Engineer: A phenylalanine sits between a glutamate and a lysine on one helix of our target, a nuclear receptor domain-containing protein from Clupeocephala. The binder is a nanobody, and both chains are numbered sequentially.

Target: MSGYIPSYLDRDELCVVCGDKATGYHYRCITCEGCKGFFRRTIQKNLNPTYACKYEGKCVIDKVTRNQCQECRFKKCIAVGMATDSVLFVCSYQL

Starting nanobody: EVQLQASGGGLVQPGGSLRLSCAASGITSIIFKMSWYRQAPGKQREVVATIRILLSPKYQDSVEGRFTISRDMAKNTVYLQMNSLKPEDTAVYFCNADEVKRTDPDYWGQGTQVTVSS

Here is the predicted structure of the unmutated complex.
Amino acid sequence: MSGYIPSYLDRDELCVVCGDKATGYHYRCITCEGCKGFFRRTIQKNLNPTYACKYEGKCVIDKVTRNQCQECRFKKCIAVGMATDSVLFVCSYQL
Amino acid sequence: EVQLQASGGGLVQPGGSLRLSCAASGITSIIFKMSWYRQAPGKQREVVATIRILLSPKYQDSVEGRFTISRDMAKNTVYLQMNSLKPEDTAVYFCNADEVKRTDPDYWGQGTQVTVSS
Repeated sequence: MSGYIPSYLDRDELCVVCGDKATGYHYRCITCEGCKGFFRRTIQKNLNPTYACKYEGKCVIDKVTRNQCQECRFKKCIAVGMATDSVLFVCSYQL
Repeated sequence: EVQLQASGGGLVQPGGSLRLSCAASGITSIIFKMSWYRQAPGKQREVVATIRILLSPKYQDSVEGRFTISRDMAKNTVYLQMNSLKPEDTAVYFCNADEVKRTDPDYWGQGTQVTVSS
């Protein structure tokens, strides 16, 4: 039964990052496939993304705007608690 | 409230080196990024280097290869190692921190003067 999502996640659950339809728990959060893939690609060591917000670092992230600012999308992923072991390691050092 | 203290400035000759430090206190959530800015007299404040959680550092073109930003996670401190200093690097240097749960990146550190002259 590994990988099951709660039954109440079936039709109406929304991605905590962008508000699109969620597909389950990914990186410890309820997310859509888009935000799951975005987070994975962002933290993959061999990619070294150079995202930069072109505005004030306060871009609204929803299902229609989420691709307009990659830095703010990633910031929101961290803010809602998306994590792997490596991300948890970094976050624990800030305490 | 988050407070920032920048230090390590001074007077150096062209080609010299300095290491700036910026210590953050009063942190209530994860620091997403820390940045160094500088402002020369009569000029606008400009970003010099930025370090973000889990991402590669980013530098202003004029300092890339000469400056290195780094973090000491245990001390909540960010550093700017400045090598091969030039007179045009003369400025007051400021640091800034952006927490994930704050939408306002206006945490300005106390500036530290860097002067490069013979």

Analyst: That is the target's Phe74, flanked along the helix by Glu71 and Lys75. Every structure here, and every verdict on binding, is computed rather than measured. Each mutant is compared with the reference, the best design so far.

Engineer: Should Asp98Tyr, in the binder's CDR3, be considered a gain-of-binding mutant?

Analyst: No, it is predicted to lose binding heavily. Asp98 forms a salt bridge with the target's Lys75, and with tyrosine no reliable pose emerges. A bulky, neutral ring probably cannot replace that charge pairing.

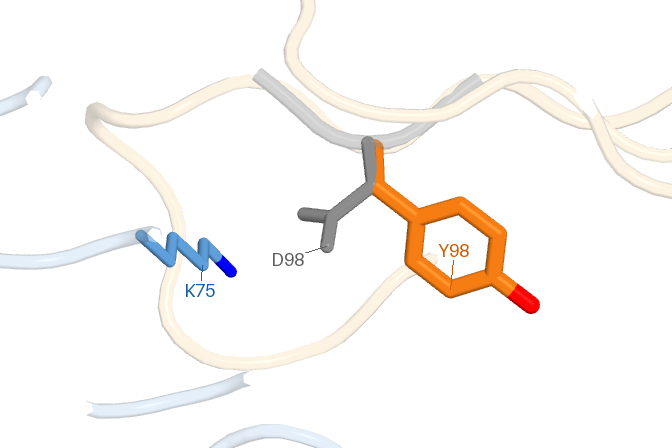
Asp98Tyr overlaid on the reference pose, with the old side chain gray, the new one orange and the target's Lys75 blue. Dashes in these pictures mark polar contacts in a single prediction; a bond that most other predictions lack is treated as absent in the text.

Engineer: Could Lys33Arg, in CDR1, cost the binder some of its grip?

Analyst: No, the modelled grip tightens, and this becomes the reference. Lys33 has a salt bridge to the target's Glu71, which arginine only grazes, so the local contact doesn't explain it. The benefit may lie in CDR2: Leu54 gains a backbone hydrogen bond to the target's Asn48 and packs against Phe74, while Leu55 reaches Tyr51, although Ile53 leaves Val90.

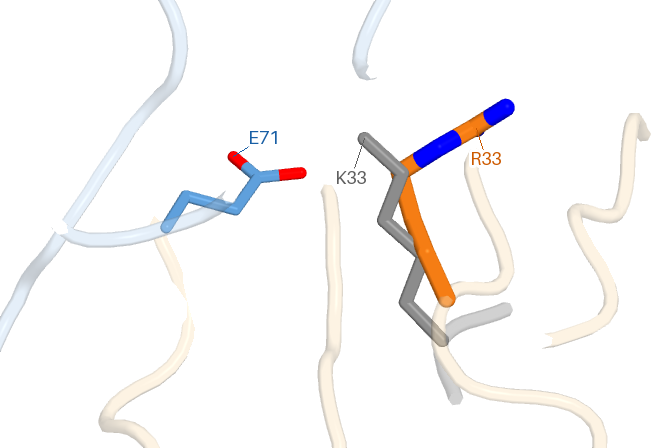
Lys33Arg beside the target's Glu71.

Engineer: Is binding impaired by Phe32Tyr, also in CDR1?

Analyst: Yes, severely, in the prediction. Phe32 lies against the target's Glu71, Phe74 and Lys75, whereas the tyrosine mutant finds no dependable placement. The added hydroxyl may be buried without a partner.

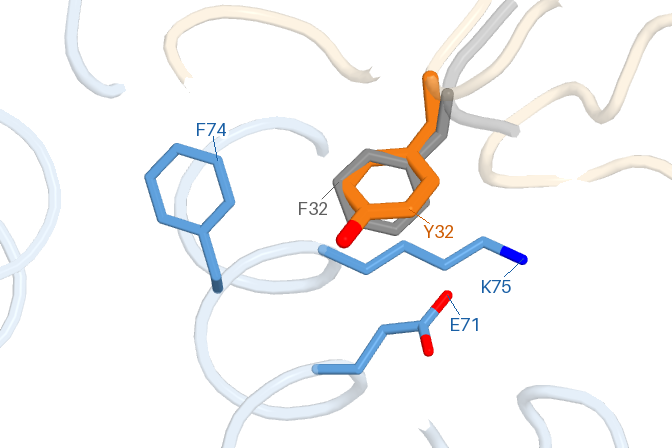
Phe32Tyr with the target's Glu71, Phe74 and Lys75.

Engineer: Does Leu54Tyr + Val100Gln, spanning CDR2 and CDR3, gain binding?

Analyst: No, a large loss is expected. Tyr54 keeps the target's Asn48 and Phe74 but trades Val87 for Ile43 and Phe89, and Gln100 touches Ile78 and Ala79 as valine does. However, the pose shifts, pulling the binder's Lys58 off the target's Ala52 and its Met73 off Tyr93. Neither substitution can be blamed alone.

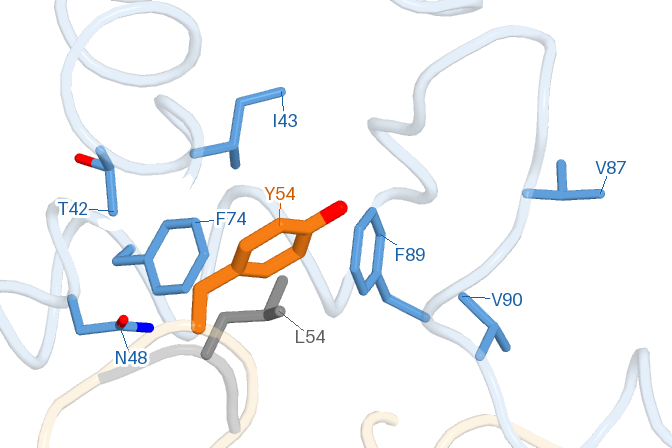
Leu54Tyr among target residues including Ile43, Asn48, Phe74, Val87 and Phe89.

Engineer: Could Leu55Gly + Ser56Thr, in CDR2, loosen the grip?

Analyst: Yes, the computed grip loosens drastically. Leu55 nestles against the target's Pro49, Tyr51 and Phe74, while Ser56 hydrogen-bonds to the backbone of Asn48 and Pro49 and touches Thr50. The mutant has no convincing pose. Glycine removes a hydrophobic side chain and adds flexibility, but threonine's branching could also matter.

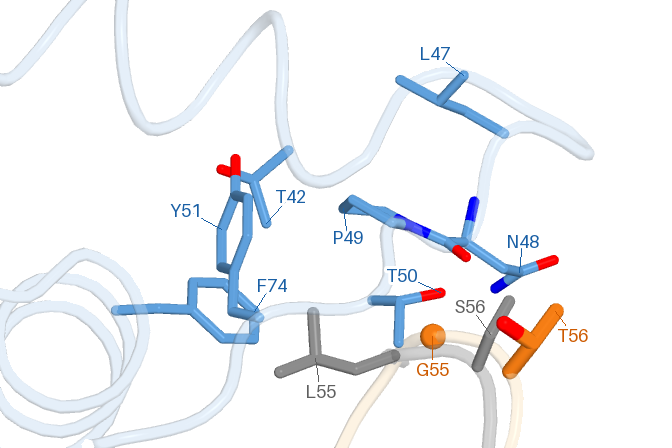
Leu55Gly + Ser56Thr overlaid on the reference pose, near the target's Asn48, Pro49, Tyr51 and Phe74.

Engineer: Is binding impaired by Leu55Gly + Ser56Ile?

Analyst: Yes, the predicted damage is again severe. The same contacts are at stake, and no trustworthy complex forms. The shared glycine is the natural suspect, though both mutants also replace the serine.

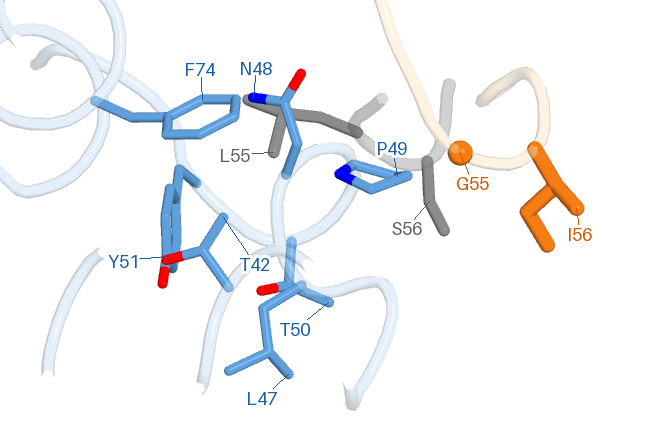
Leu55Gly + Ser56Ile near the target's Asn48, Pro49, Thr50, Tyr51 and Phe74.

Engineer: Should Ser56Pro count as a gain of binding?

Analyst: No, it loses predicted binding. Proline touches the target's Asn48 and Pro49 but, with neither a hydroxyl nor a backbone NH, keeps none of serine's hydrogen bonds. The binder's Leu54 also loses its bond to Asn48, and Leu55 leaves Pro49, suggesting that the serine holds its neighbours in register.

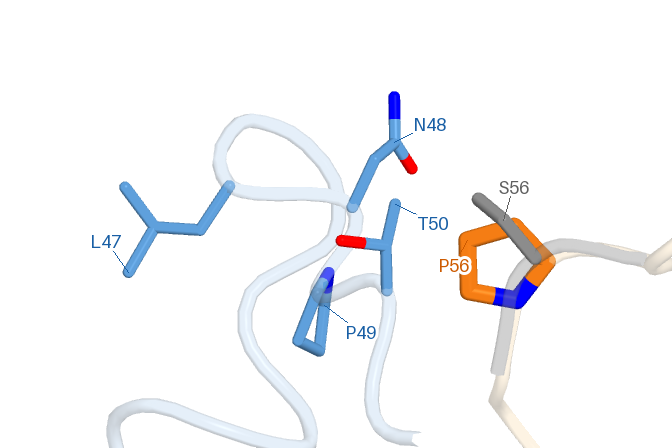
Ser56Pro against the target's Asn48, Pro49 and Thr50.

Engineer: Could Phe32Lys cost some grip?

Analyst: Yes, a great deal, as modelled. The ring's packing on the target's Glu71, Phe74 and Lys75 gives way to an uncertain pose. Lysine might look like a partner for Glu71, but it probably brings charge where a broad nonpolar face is needed.

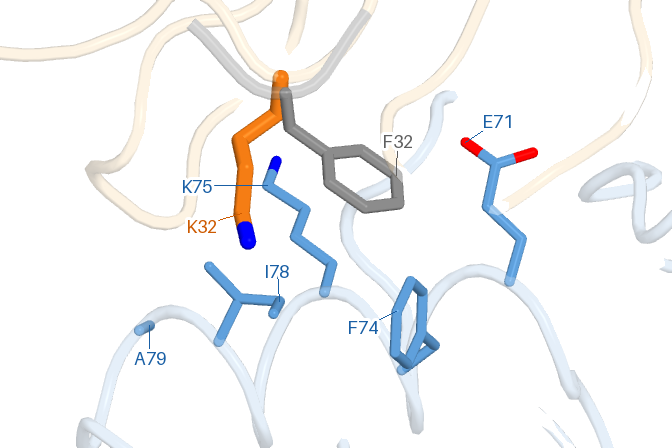
Phe32Lys overlaid on the reference pose, by the target's Glu71, Phe74, Lys75 and Ile78.

Engineer: Does Val100Asp impair binding?

Analyst: Yes, it is predicted to do so badly. Valine rests on the target's Ile78 and Ala79, and with aspartate the binder has no settled position. Stripping water from a carboxylate against that nonpolar patch is likely costly.

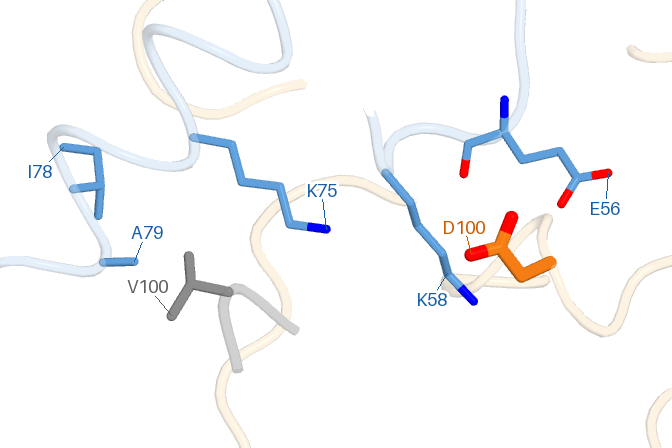
Val100Asp overlaid on the reference pose, near the target's Lys75, Ile78 and Ala79.

Engineer: Is Ser56Ile on its own a gain-of-binding mutant?

Analyst: No, computed binding falls. Isoleucine keeps the backbone bond to the target's Pro49 but merely packs against Asn48. The binder's Leu54 again loses its Asn48 bond, though framework Met73 picks up the target's Val90. Serine's small size and hydroxyl seem to matter. The loss is milder than with Leu55Gly included, which implicates the glycine in that collapse.

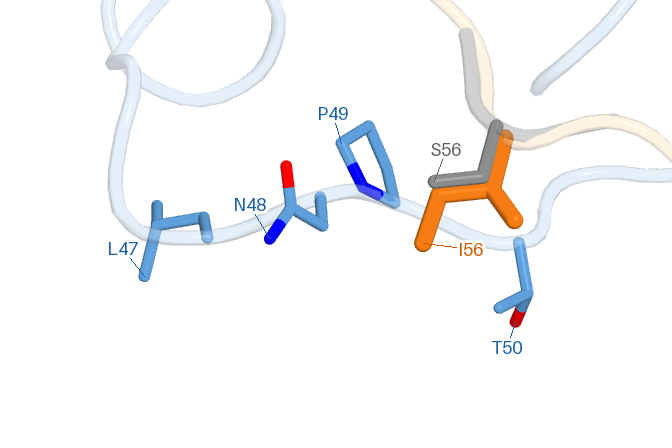
Ser56Ile against the target's Asn48, Pro49 and Thr50.

Engineer: Could Phe32Trp weaken the grip?

Analyst: No, the predicted grip tightens, and this is the new reference, with Arg33 retained. Tryptophan covers the target's Glu71, Phe74 and Lys75 as phenylalanine does, and the binder's Met73 gains Val90. The broader ring plausibly fills the site better, so tyrosine's trouble is more likely its hydroxyl than its bulk.

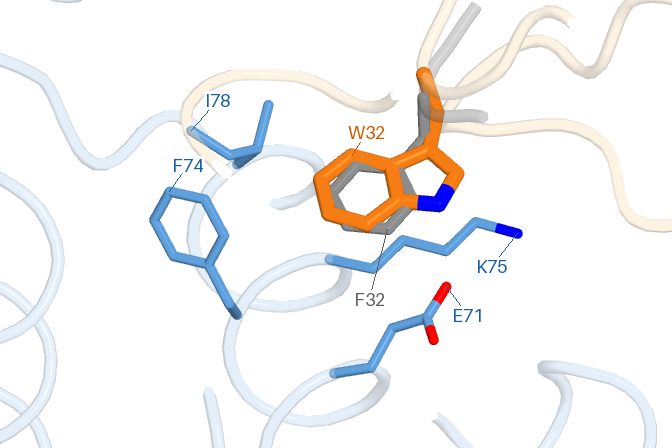
Phe32Trp with the target's Glu71, Phe74, Lys75 and Ile78.

Engineer: Is binding impaired by Ile53Glu, in CDR2?

Analyst: Yes, sharply, according to the prediction. Ile53 packs against the target's Cys91, and the glutamate mutant cannot be placed with confidence. That nonpolar contact presumably offers nothing to offset a charge.

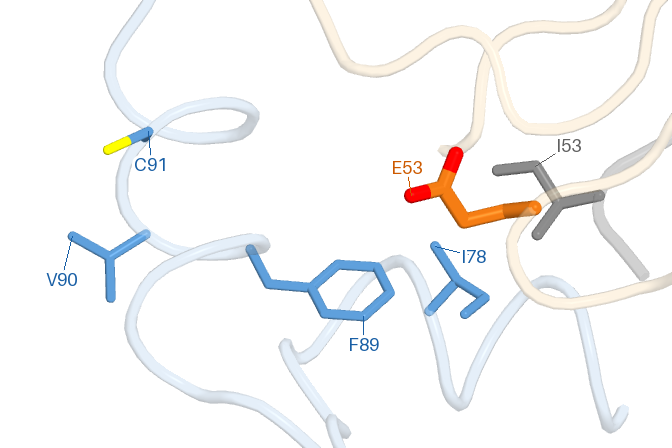
Ile53Glu near the target's Ile78, Phe89, Val90 and Cys91.

Engineer: Does Leu55Arg gain binding?

Analyst: No, the expected loss is large. Leucine's fit against the target's Pro49, Tyr51 and Phe74 is gone, with no credible pose in its place. Together with the glycine mutants, this suggests those rings want a hydrophobic side chain.

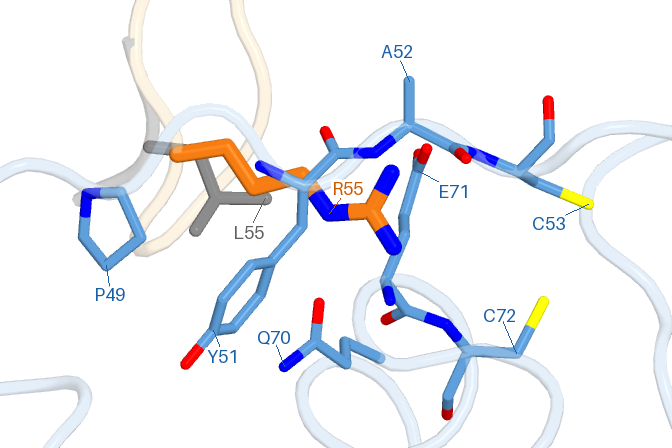
Leu55Arg overlaid on the reference pose, near the target's Pro49, Tyr51 and Glu71.

Engineer: Could Trp32Gln + Asp104Gln cost the binder its hold?

Analyst: Yes, the modelled hold weakens greatly, leaving no reliable pose. Trp32 packs on the target's Glu71, Phe74 and Lys75, whereas Asp104, in CDR3, has no stable contact. Losing the ring is the likelier cause, though this pair doesn't isolate it.

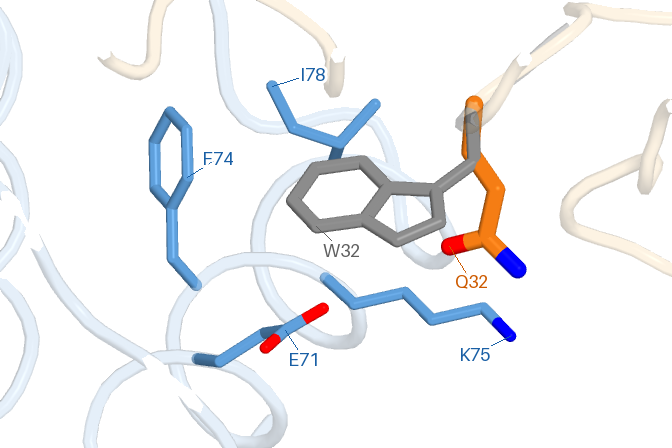
Trp32Gln overlaid on the reference pose, by the target's Glu71, Phe74, Lys75 and Ile78.

Engineer: Is binding impaired by Val100Ala + Pro105Tyr, both in CDR3?

Analyst: Not at all; it's predicted to be enhanced, and both substitutions join the reference. Valine touches the target's Lys75, Ile78 and Ala79, while alanine keeps only Ala79 and the binder's Ile53 gains Ile78. Position 105 has no lasting contact before or after. A smaller side chain may let the binder settle, or replacing proline may relax the loop; the credit can't be divided.

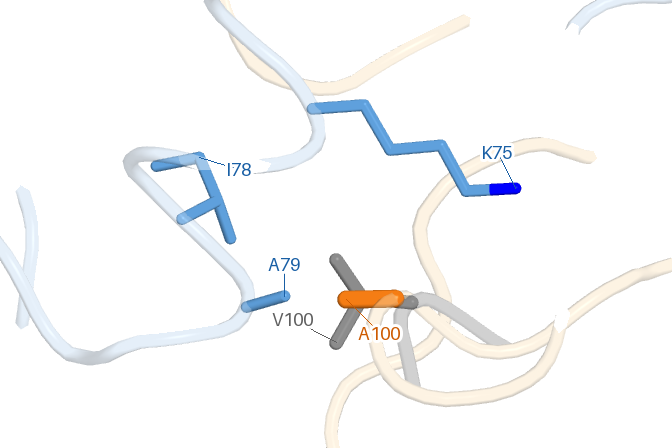
Val100Ala beside the target's Lys75, Ile78 and Ala79.

Engineer: Should Ala100Asp be considered a gain-of-binding mutant?

Analyst: No, predicted binding plunges. Alanine sits against the target's Ala79, and aspartate again yields no dependable pose. This nonpolar patch appears to reject a carboxylate in either background.

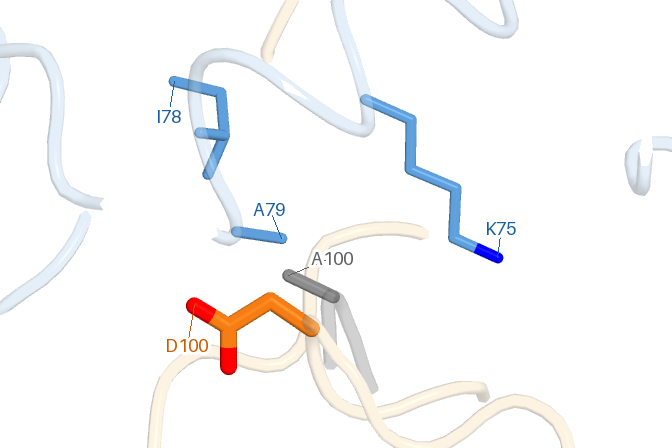
Ala100Asp overlaid on the reference pose, near the target's Lys75, Ile78 and Ala79.

Engineer: Which design is best overall?

Analyst: The one with Phe32Trp + Lys33Arg + Val100Ala + Pro105Tyr. It is predicted to bind far better than the starting nanobody, with a confidently modelled interface.

Final nanobody: EVQLQASGGGLVQPGGSLRLSCAASGITSIIWRMSWYRQAPGKQREVVATIRILLSPKYQDSVEGRFTISRDMAKNTVYLQMNSLKPEDTAVYFCNADEAKRTDYDYWGQGTQVTVSS

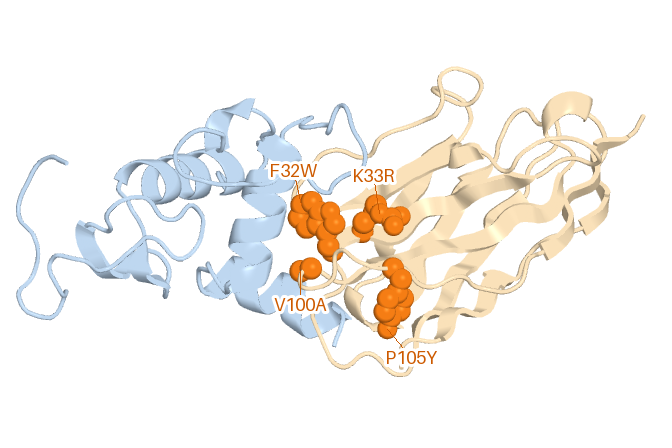
The final complex, with the target pale blue, the binder pale orange and the side chains that differ from the start as orange spheres.

Engineer: So what does this target want from a binder?

Analyst: The predictions favor hydrophobic packing around the target's Phe74 and Ile78. That means a broad aromatic ring at binder position 32, with tryptophan the best of those tried, and aliphatic side chains at 53, 54 and 55. They also favor Ser56, hydrogen-bonded to the backbone of the target's Asn48–Pro49 loop, and a small nonpolar residue at 100, facing Ala79. The binder's Asp98 and Arg52 supply salt bridges to Lys75 and Glu71, though Arg52 is never varied. Arginine is preferred to lysine at 33, apparently indirectly.

The predictions argue against tyrosine or lysine at 32, glutamate at 53, glycine or arginine at 55, proline or isoleucine at 56, and aspartate at 100. They also disfavor trading the charge at 98 for an aromatic ring.